Engineer: The target is Cx9C motif-containing protein 4, mitochondrial, from the CUG-Ser1 clade.
Target sequence: MSDEINETCKPQACAIQNCLMKNGYNESKCSYYIDELYKCCKKFYESNGSSASSVCCPKFNLLQLKLKQRELGQIDANLIDTKHG
Starting binder sequence: SSEVERTVAELRRLLDSGELDKLPPKYRTNVRNVLEMVERSEEGGPVYSEPLLNLAREVRRELAQ

Backbone model:
Amino acid sequence: MSDEINETCKPQACAIQNCLMKNGYNESKCSYYIDELYKCCKKFYESNGSSASSVCCPKFNLLQLKLKQRELGQIDANLIDTKHG
Amino acid sequence: SSEVERTVAELRRLLDSGELDKLPPKYRTNVRNVLEMVERSEEGGPVYSEPLLNLAREVRRELAQ
């Protein structure tokens, strides 16, 4: 058994929290920081495989949807899982 | 998650009951806005759950003083 205790992308998550606090929880004013978190989570899954987890990142399938919707690129799940599997 | 669902219910109850009127007005505004954000981004995952949980902890602390 191997657990990966991981707070990868925590600085990006904190930046979102700070932006929301400053802007009355108005999501549209914090889009830059939200995109930065999604980019960080993209790199996390690319490095660790689609079965990895971080408390700061959406699950892999949700992240893929958000990356597509926000035009931030997509992860090739077959490529990353073959590389790590 | 059930913690997120319980927290949403707790903050909505506090908002509806008027208990937030004991606190500076920003708390009523922020609670209303975070609840709307979480509801609209139901599939947003942890991006919005952490701000929700952090605000709830702050509100609980302020009400306990």

Analyst: Every structure and every binding outcome discussed here is a computer prediction, not a laboratory measurement.

Engineer: The starting binder is the first working design. Explain briefly how E to Q at position 43, in a loop, changes its binding to the target.

Analyst: It is predicted to leave binding about as it is. E43 only grazes the target's L62, and Q43 does the same. The mutation removes a negative charge, but with so little contact there is probably not much to gain or lose. E43 stays in the working design.

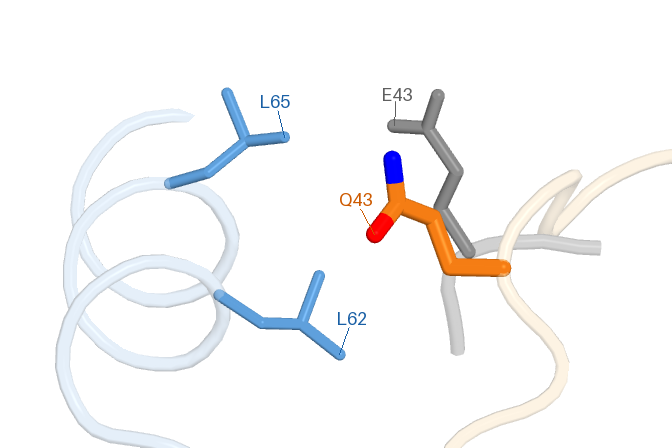
Close-up of E43Q, with the old side chain in gray, the new one in orange and the target's L62 and L65 in blue. Only one of the repeated predictions is pictured each time, with dashes for its possible hydrogen bonds; the text goes by what most predictions agree on, which may be fewer bonds.

Engineer: Next, three mutations together: N to T at position 33 and V to I at position 34, both in helix 2, plus N to S at position 54 in helix 3. Is this variant better, worse or the same as the working design?

Analyst: Worse, by prediction. In the working design, the N33 side chain hydrogen-bonds to the backbone of the target's G24 and rests against Y25. V34 also touches Y25, while N54 makes slight contact with Q17. With all three changed, the model no longer places the binder reliably, so there are no new contacts to read. T33 is smaller than N33 and may not replace its polar contact, but the three effects can't be separated. None is kept.

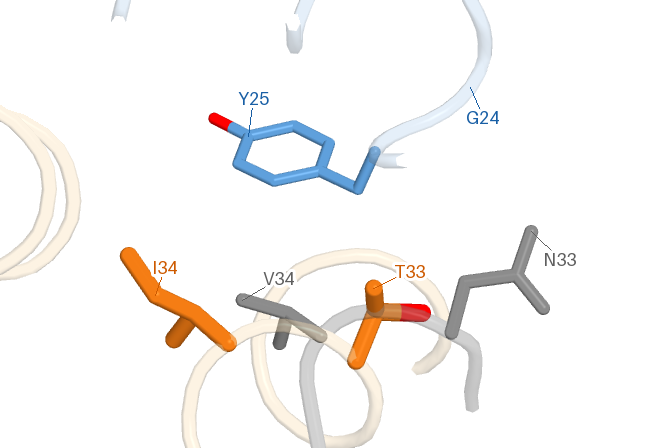
Close-up of N33T and V34I beside the target's G24 and Y25.

Engineer: If you tried M to E at position 37 in helix 2, along with E to Q at 43 and N to S at 54, what would you anticipate for binding?

Analyst: A steep predicted decline. M37 sits against the target's L20 and E27, and the variant has no dependable docked position. E43Q made little difference alone, so suspicion falls on the other two. The likeliest problem is E37, which would put a negative charge near the target's own negative E27 and give up a greasy contact with L20. That is an inference, since N54S changes too. The working design is still the starting binder.

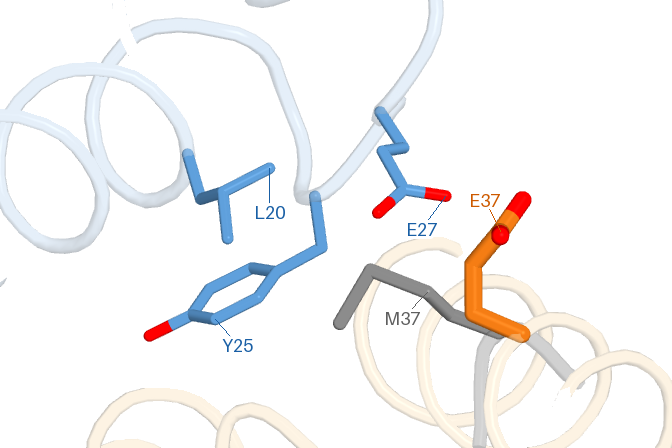
Close-up of M37E beside the target's L20, Y25 and E27.

Engineer: Now two prolines in helix 3: P to V at position 46 and P to N at position 51. Tell me plainly whether the pair helps or harms binding.

Analyst: It harms binding, according to the prediction. P46 lies against the target's C56, C57 and P58, whereas V46 touches only V55. N51 keeps the contacts P51 had with L20 and Y25, and adds Q17 along with a hydrogen bond to that residue's backbone. So the visible loss is at position 46, and the extra contacts at 51 don't make up for it. The pair was changed together, though, so the blame remains tentative. Both prolines stay.

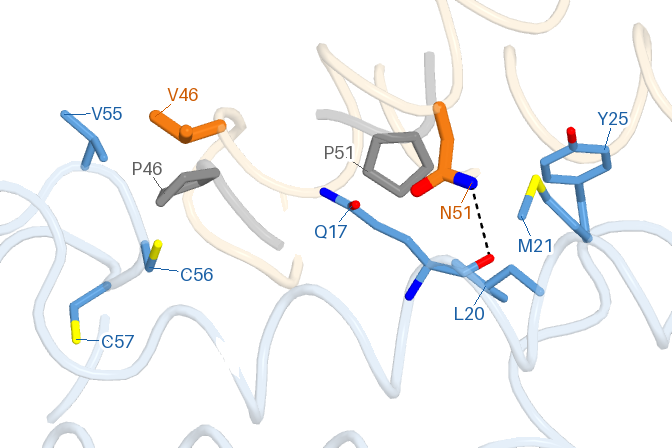
Close-up of P51N and P46V with the target's Q17, L20, M21, Y25, V55, C56 and C57.

Engineer: Is V to A at position 8, in helix 1, an upgrade over the working design?

Analyst: Yes, a predicted upgrade. Neither V8 nor A8 has a steady contact with the target, so the interface doesn't explain the gain. An effect within the binder itself is possible, but nothing here shows one. A8 joins the working design.

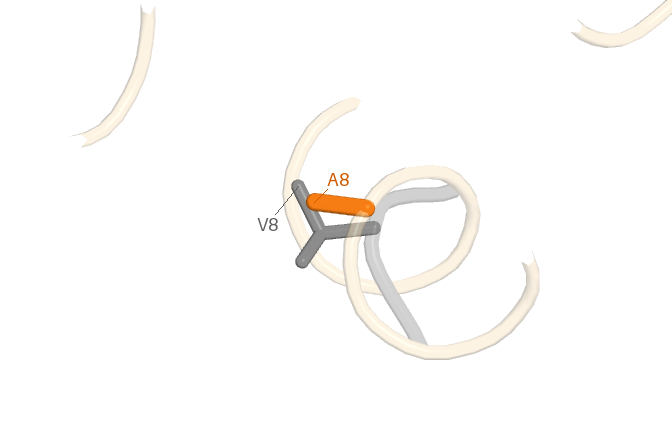
Close-up of V8A, where no target residue is close enough to be drawn.

Engineer: With A8 in place, explain how N to Q at position 30 and V to P at position 34, both in helix 2, change binding together.

Analyst: They are predicted to erode it severely. N30 touches the target's G24 and Y25, and V34 also leans on Y25. The variant can't be docked with any confidence. Proline tends to disrupt a helix, so P34 may disturb the surface that meets Y25, though Q30 could contribute. N30 and V34 remain.

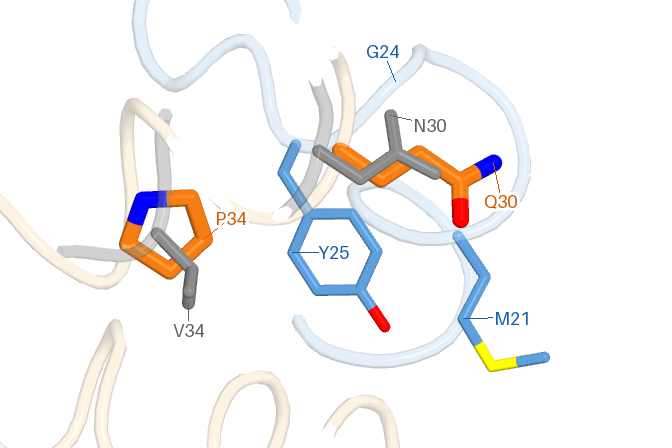
Close-up of N30Q and V34P, laid onto the earlier design's pose, with the target's M21, G24 and Y25.

Engineer: N to D at position 33 is a single mutation at a position we have already seen. Is it better, worse or the same as the working design?

Analyst: Much worse, by prediction. N33 has its side-chain hydrogen bond to the backbone of the target's G24, plus contact with Y25. D33 is close to N33 in size but carries a negative charge, and the model loses its confident placement. The charge is the likely culprit, because here nothing else changes. N33 stays.

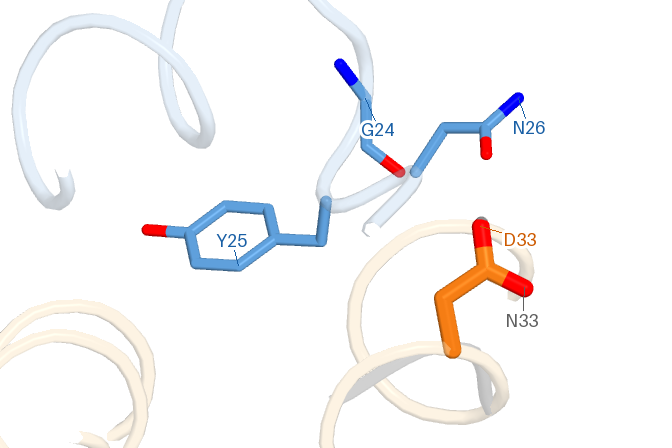
Close-up of N33D, laid onto the earlier design's pose, with the target's G24, Y25 and N26.

Engineer: If you tried the same swap, N to D, at position 54 in helix 3, what would you anticipate?

Analyst: A predicted decline, though not a collapse. N54 rests against the target's Q17, and D54 actually forms a hydrogen bond with it. Meanwhile V47, also on helix 3, loses its contact with the target's Y38. That loss may matter, but the contacts don't settle the question. They do show that an added hydrogen bond need not improve the whole. N54 is kept.

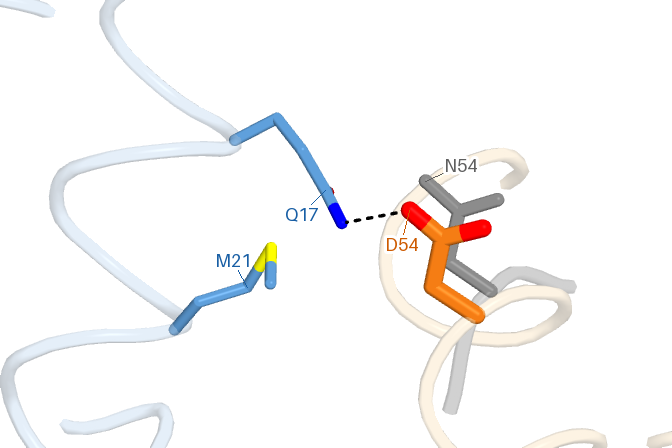
Close-up of N54D with the target's Q17 and M21.

Engineer: Back to position 51, this time P to A by itself. Does it help or harm?

Analyst: Neither, really; predicted binding is about the same. P51 touches the target's Q17, L20 and Y25, while the smaller A51 keeps only Y25. Nearby, V47 gains a backbone hydrogen bond to Q17 but loses contact with L37 and Y38. These gains and losses may roughly cancel. P51 stays for now.

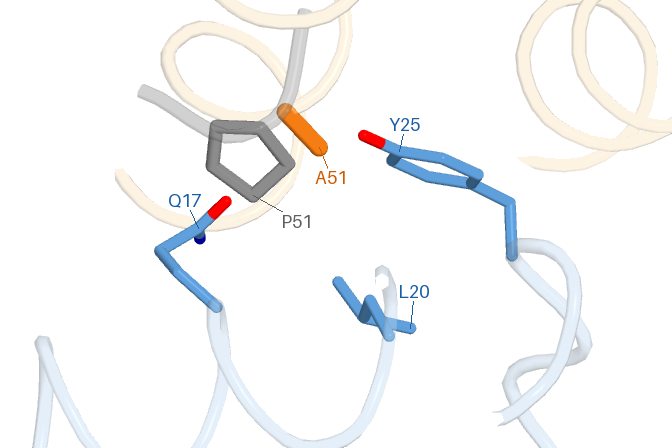
Close-up of P51A with the target's Q17, L20 and Y25.

Engineer: Is the pair G to D at position 45, in the loop before helix 3, and E to A at position 58, in helix 3, an upgrade?

Analyst: Yes, a large one by prediction. G45 has no side chain to offer and merely brushes the target's L62. D45 hydrogen-bonds to Y38 and also touches P58 and L62. The binder's E42 now reaches L62 and L65 as well. Position 58 has no steady target contact before or after. The new contacts make D45 the natural explanation, but E58A was never tested alone. Both mutations join the working design.

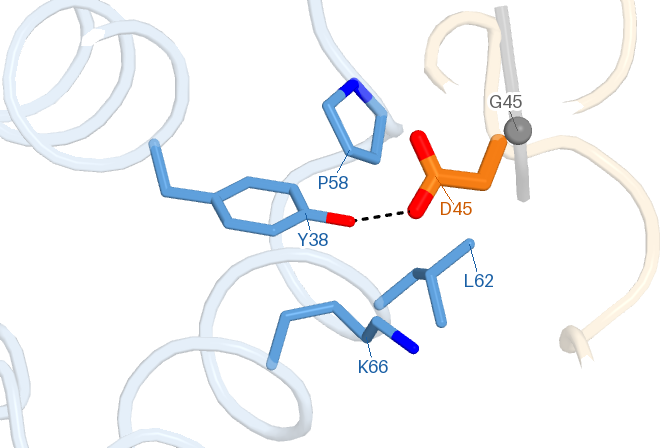
Close-up of G45D with the target's Y38, P58, L62 and K66.

Engineer: On that background, explain how three mutations together change binding: N to S at position 30 in helix 2, with V to I at 47 and P to A at 51 in helix 3.

Analyst: They are predicted to boost it. S30 keeps the contact with the target's Y25 but drops G24. I47 stays among I16, I34, L37 and Y38, as V47 did, and its backbone now hydrogen-bonds to Q17. A51 gives up L20, keeps Y25 and gains a backbone hydrogen bond to Q17. The binder's E50 picks up Q17 as N54 lets go of it. A larger greasy side chain at 47 suits that oily patch, but the gain belongs to the trio. All three are carried forward.

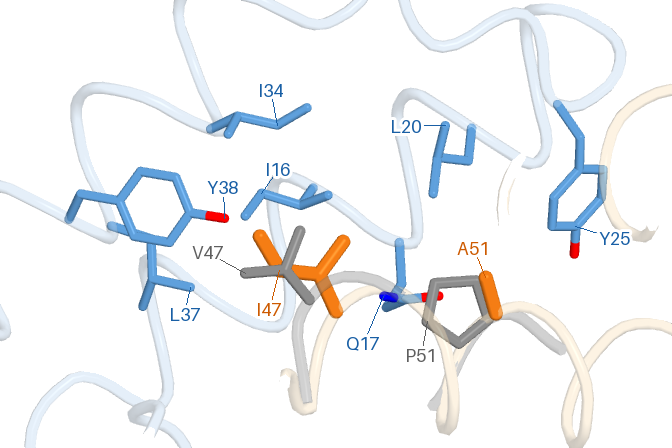
Close-up of V47I and P51A with the target's I16, Q17, L20, Y25, I34, L37 and Y38.

Engineer: Is I to E at position 47 better, worse or the same as this working design?

Analyst: Far worse, by prediction. I47 sits among the target's I16, I34, L37 and Y38. E47 loses I34 and Y38, and although it touches A13 and adds a side-chain hydrogen bond to Q17, that doesn't rescue it. The salt bridge between the binder's E42 and the target's K66 disappears too. A charged side chain is probably a poor match for such a greasy patch. I47 stays.

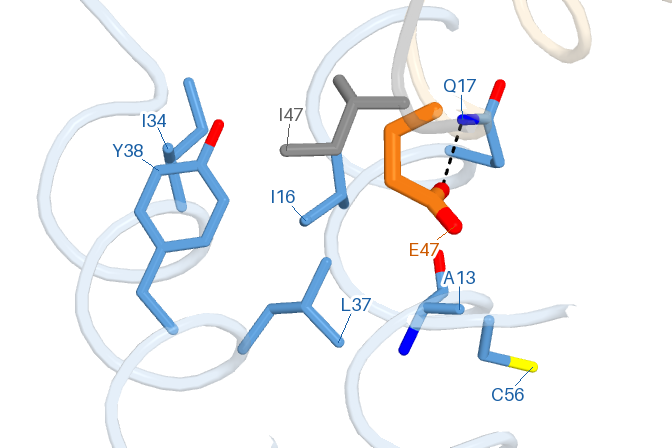
Close-up of I47E with the target's A13, I16, Q17, I34, L37, Y38 and C56.

Engineer: If you tried E to K at position 50 in helix 3, reversing its charge, what would you anticipate?

Analyst: Essentially no change in predicted binding. E50 and K50 both rest against the target's Q17, which is polar but uncharged, so either charge may be tolerated. The binder's R40 gains a salt bridge with the target's E27, yet the overall prediction doesn't improve. E50 is retained.

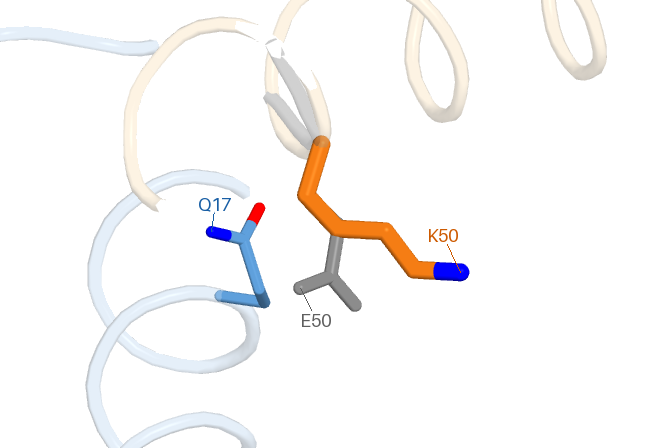
Close-up of E50K with the target's Q17.

Engineer: Two loop mutations next: E to I at position 42 and D to S at position 45. Do they help or harm binding?

Analyst: They harm it badly, the prediction says. E42 touches the target's L62 and L65 and forms a salt bridge with K66; I42 has no steady contact at all. D45 hydrogen-bonds to Y38, while S45 just skims L62. Losing both acidic side chains likely costs the loop its polar hold on the target, though the pair doesn't show which loss matters more. E42 and D45 stay.

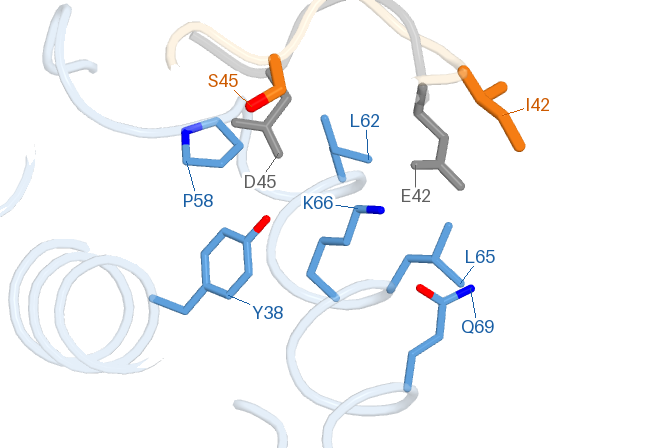
Close-up of E42I and D45S with the target's Y38, P58, L62, L65, K66 and Q69.

Engineer: Is P to I at position 46, at the start of helix 3, an upgrade?

Analyst: No, it's a predicted downgrade. P46 sits firmly against the target's C56, C57 and P58, while I46 has only faint contact there and with V55. D45 gains L62 and a salt bridge with K66, but that isn't enough. Being greasy doesn't seem to suffice here; proline's compact shape may simply fit better. P46 stays.

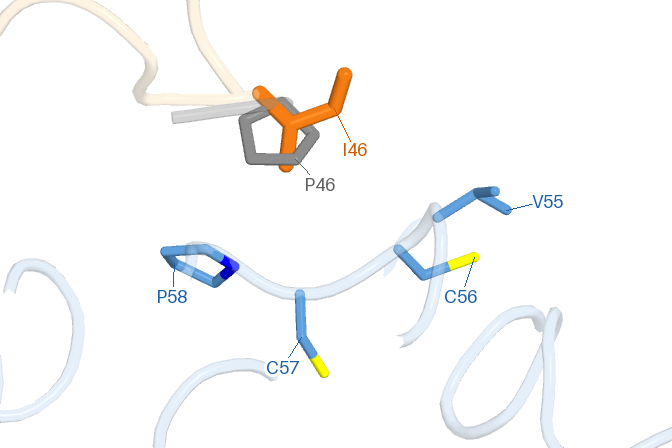
Close-up of P46I with the target's V55, C56, C57 and P58.

Engineer: Explain how M to N at position 37, in helix 2, and Y to I at position 48, in helix 3, change binding together.

Analyst: They are predicted to weaken it. M37 covers the target's L20 and E27; N37 gains a hydrogen bond to E27 but loses L20. Y48 hydrogen-bonds to E27 and rests against it, whereas I48 hardly reaches it and can't form that side-chain bond. D45 gains a salt bridge with K66, without rescuing the pair. The likely cost is a greasy contact at 37 and a polar one at 48, in unknown shares. M37 and Y48 stay.

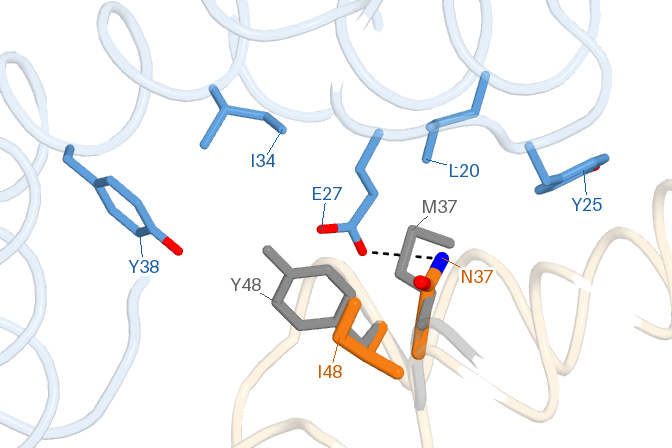
Close-up of M37N and Y48I with the target's L20, Y25, E27, I34 and Y38.

Engineer: Which design finishes on top, and what does it carry?

Analyst: The best is the working design that came out of the N30S, V47I and P51A trio. It also carries V8A, G45D and E58A, and its predicted binding is far better than the starting binder's.
Final binder sequence: SSEVERTAAELRRLLDSGELDKLPPKYRTSVRNVLEMVERSEEGDPIYSEALLNLARAVRRELAQ

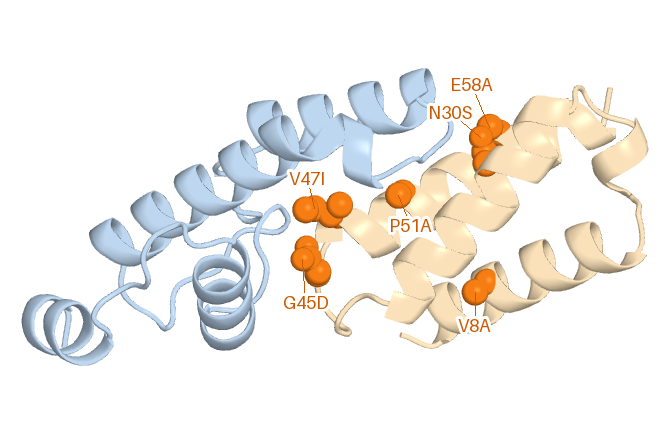
The whole final complex, with the target in pale blue, the binder in pale orange and the side chains that differ from the start shown as orange spheres.

Engineer: So what does this target want from a binder?

Analyst: The predictions favor a greasy side chain at 47, facing the target's I16, I34, L37 and Y38. V works, I appears in an improved trio, and E alone is very damaging. At 46 they favor proline against C56, C57 and P58: I is worse alone, and V is worse alongside P51N.

Around the target's Y25, they favor N33, whose side chain also reaches the G24 backbone; avoid D there. Keep V34, since I and P both appear only in weaker combinations. Small residues suit 30 and 51: S30 and A51 belong to the improved trio, and A51 alone is neutral.

Near the target's E27, keep M37 and Y48, and be especially wary of an acid at 37, though no change at either position was tested alone. In the loop, E42 and D45 look valuable for reaching K66 and Y38, but the evidence comes from paired mutations. N54 is better left alone than made D, while 43 and 50 tolerate the swaps tried. Finally, V8A is a reminder that a predicted gain can come from a position that never touches the target.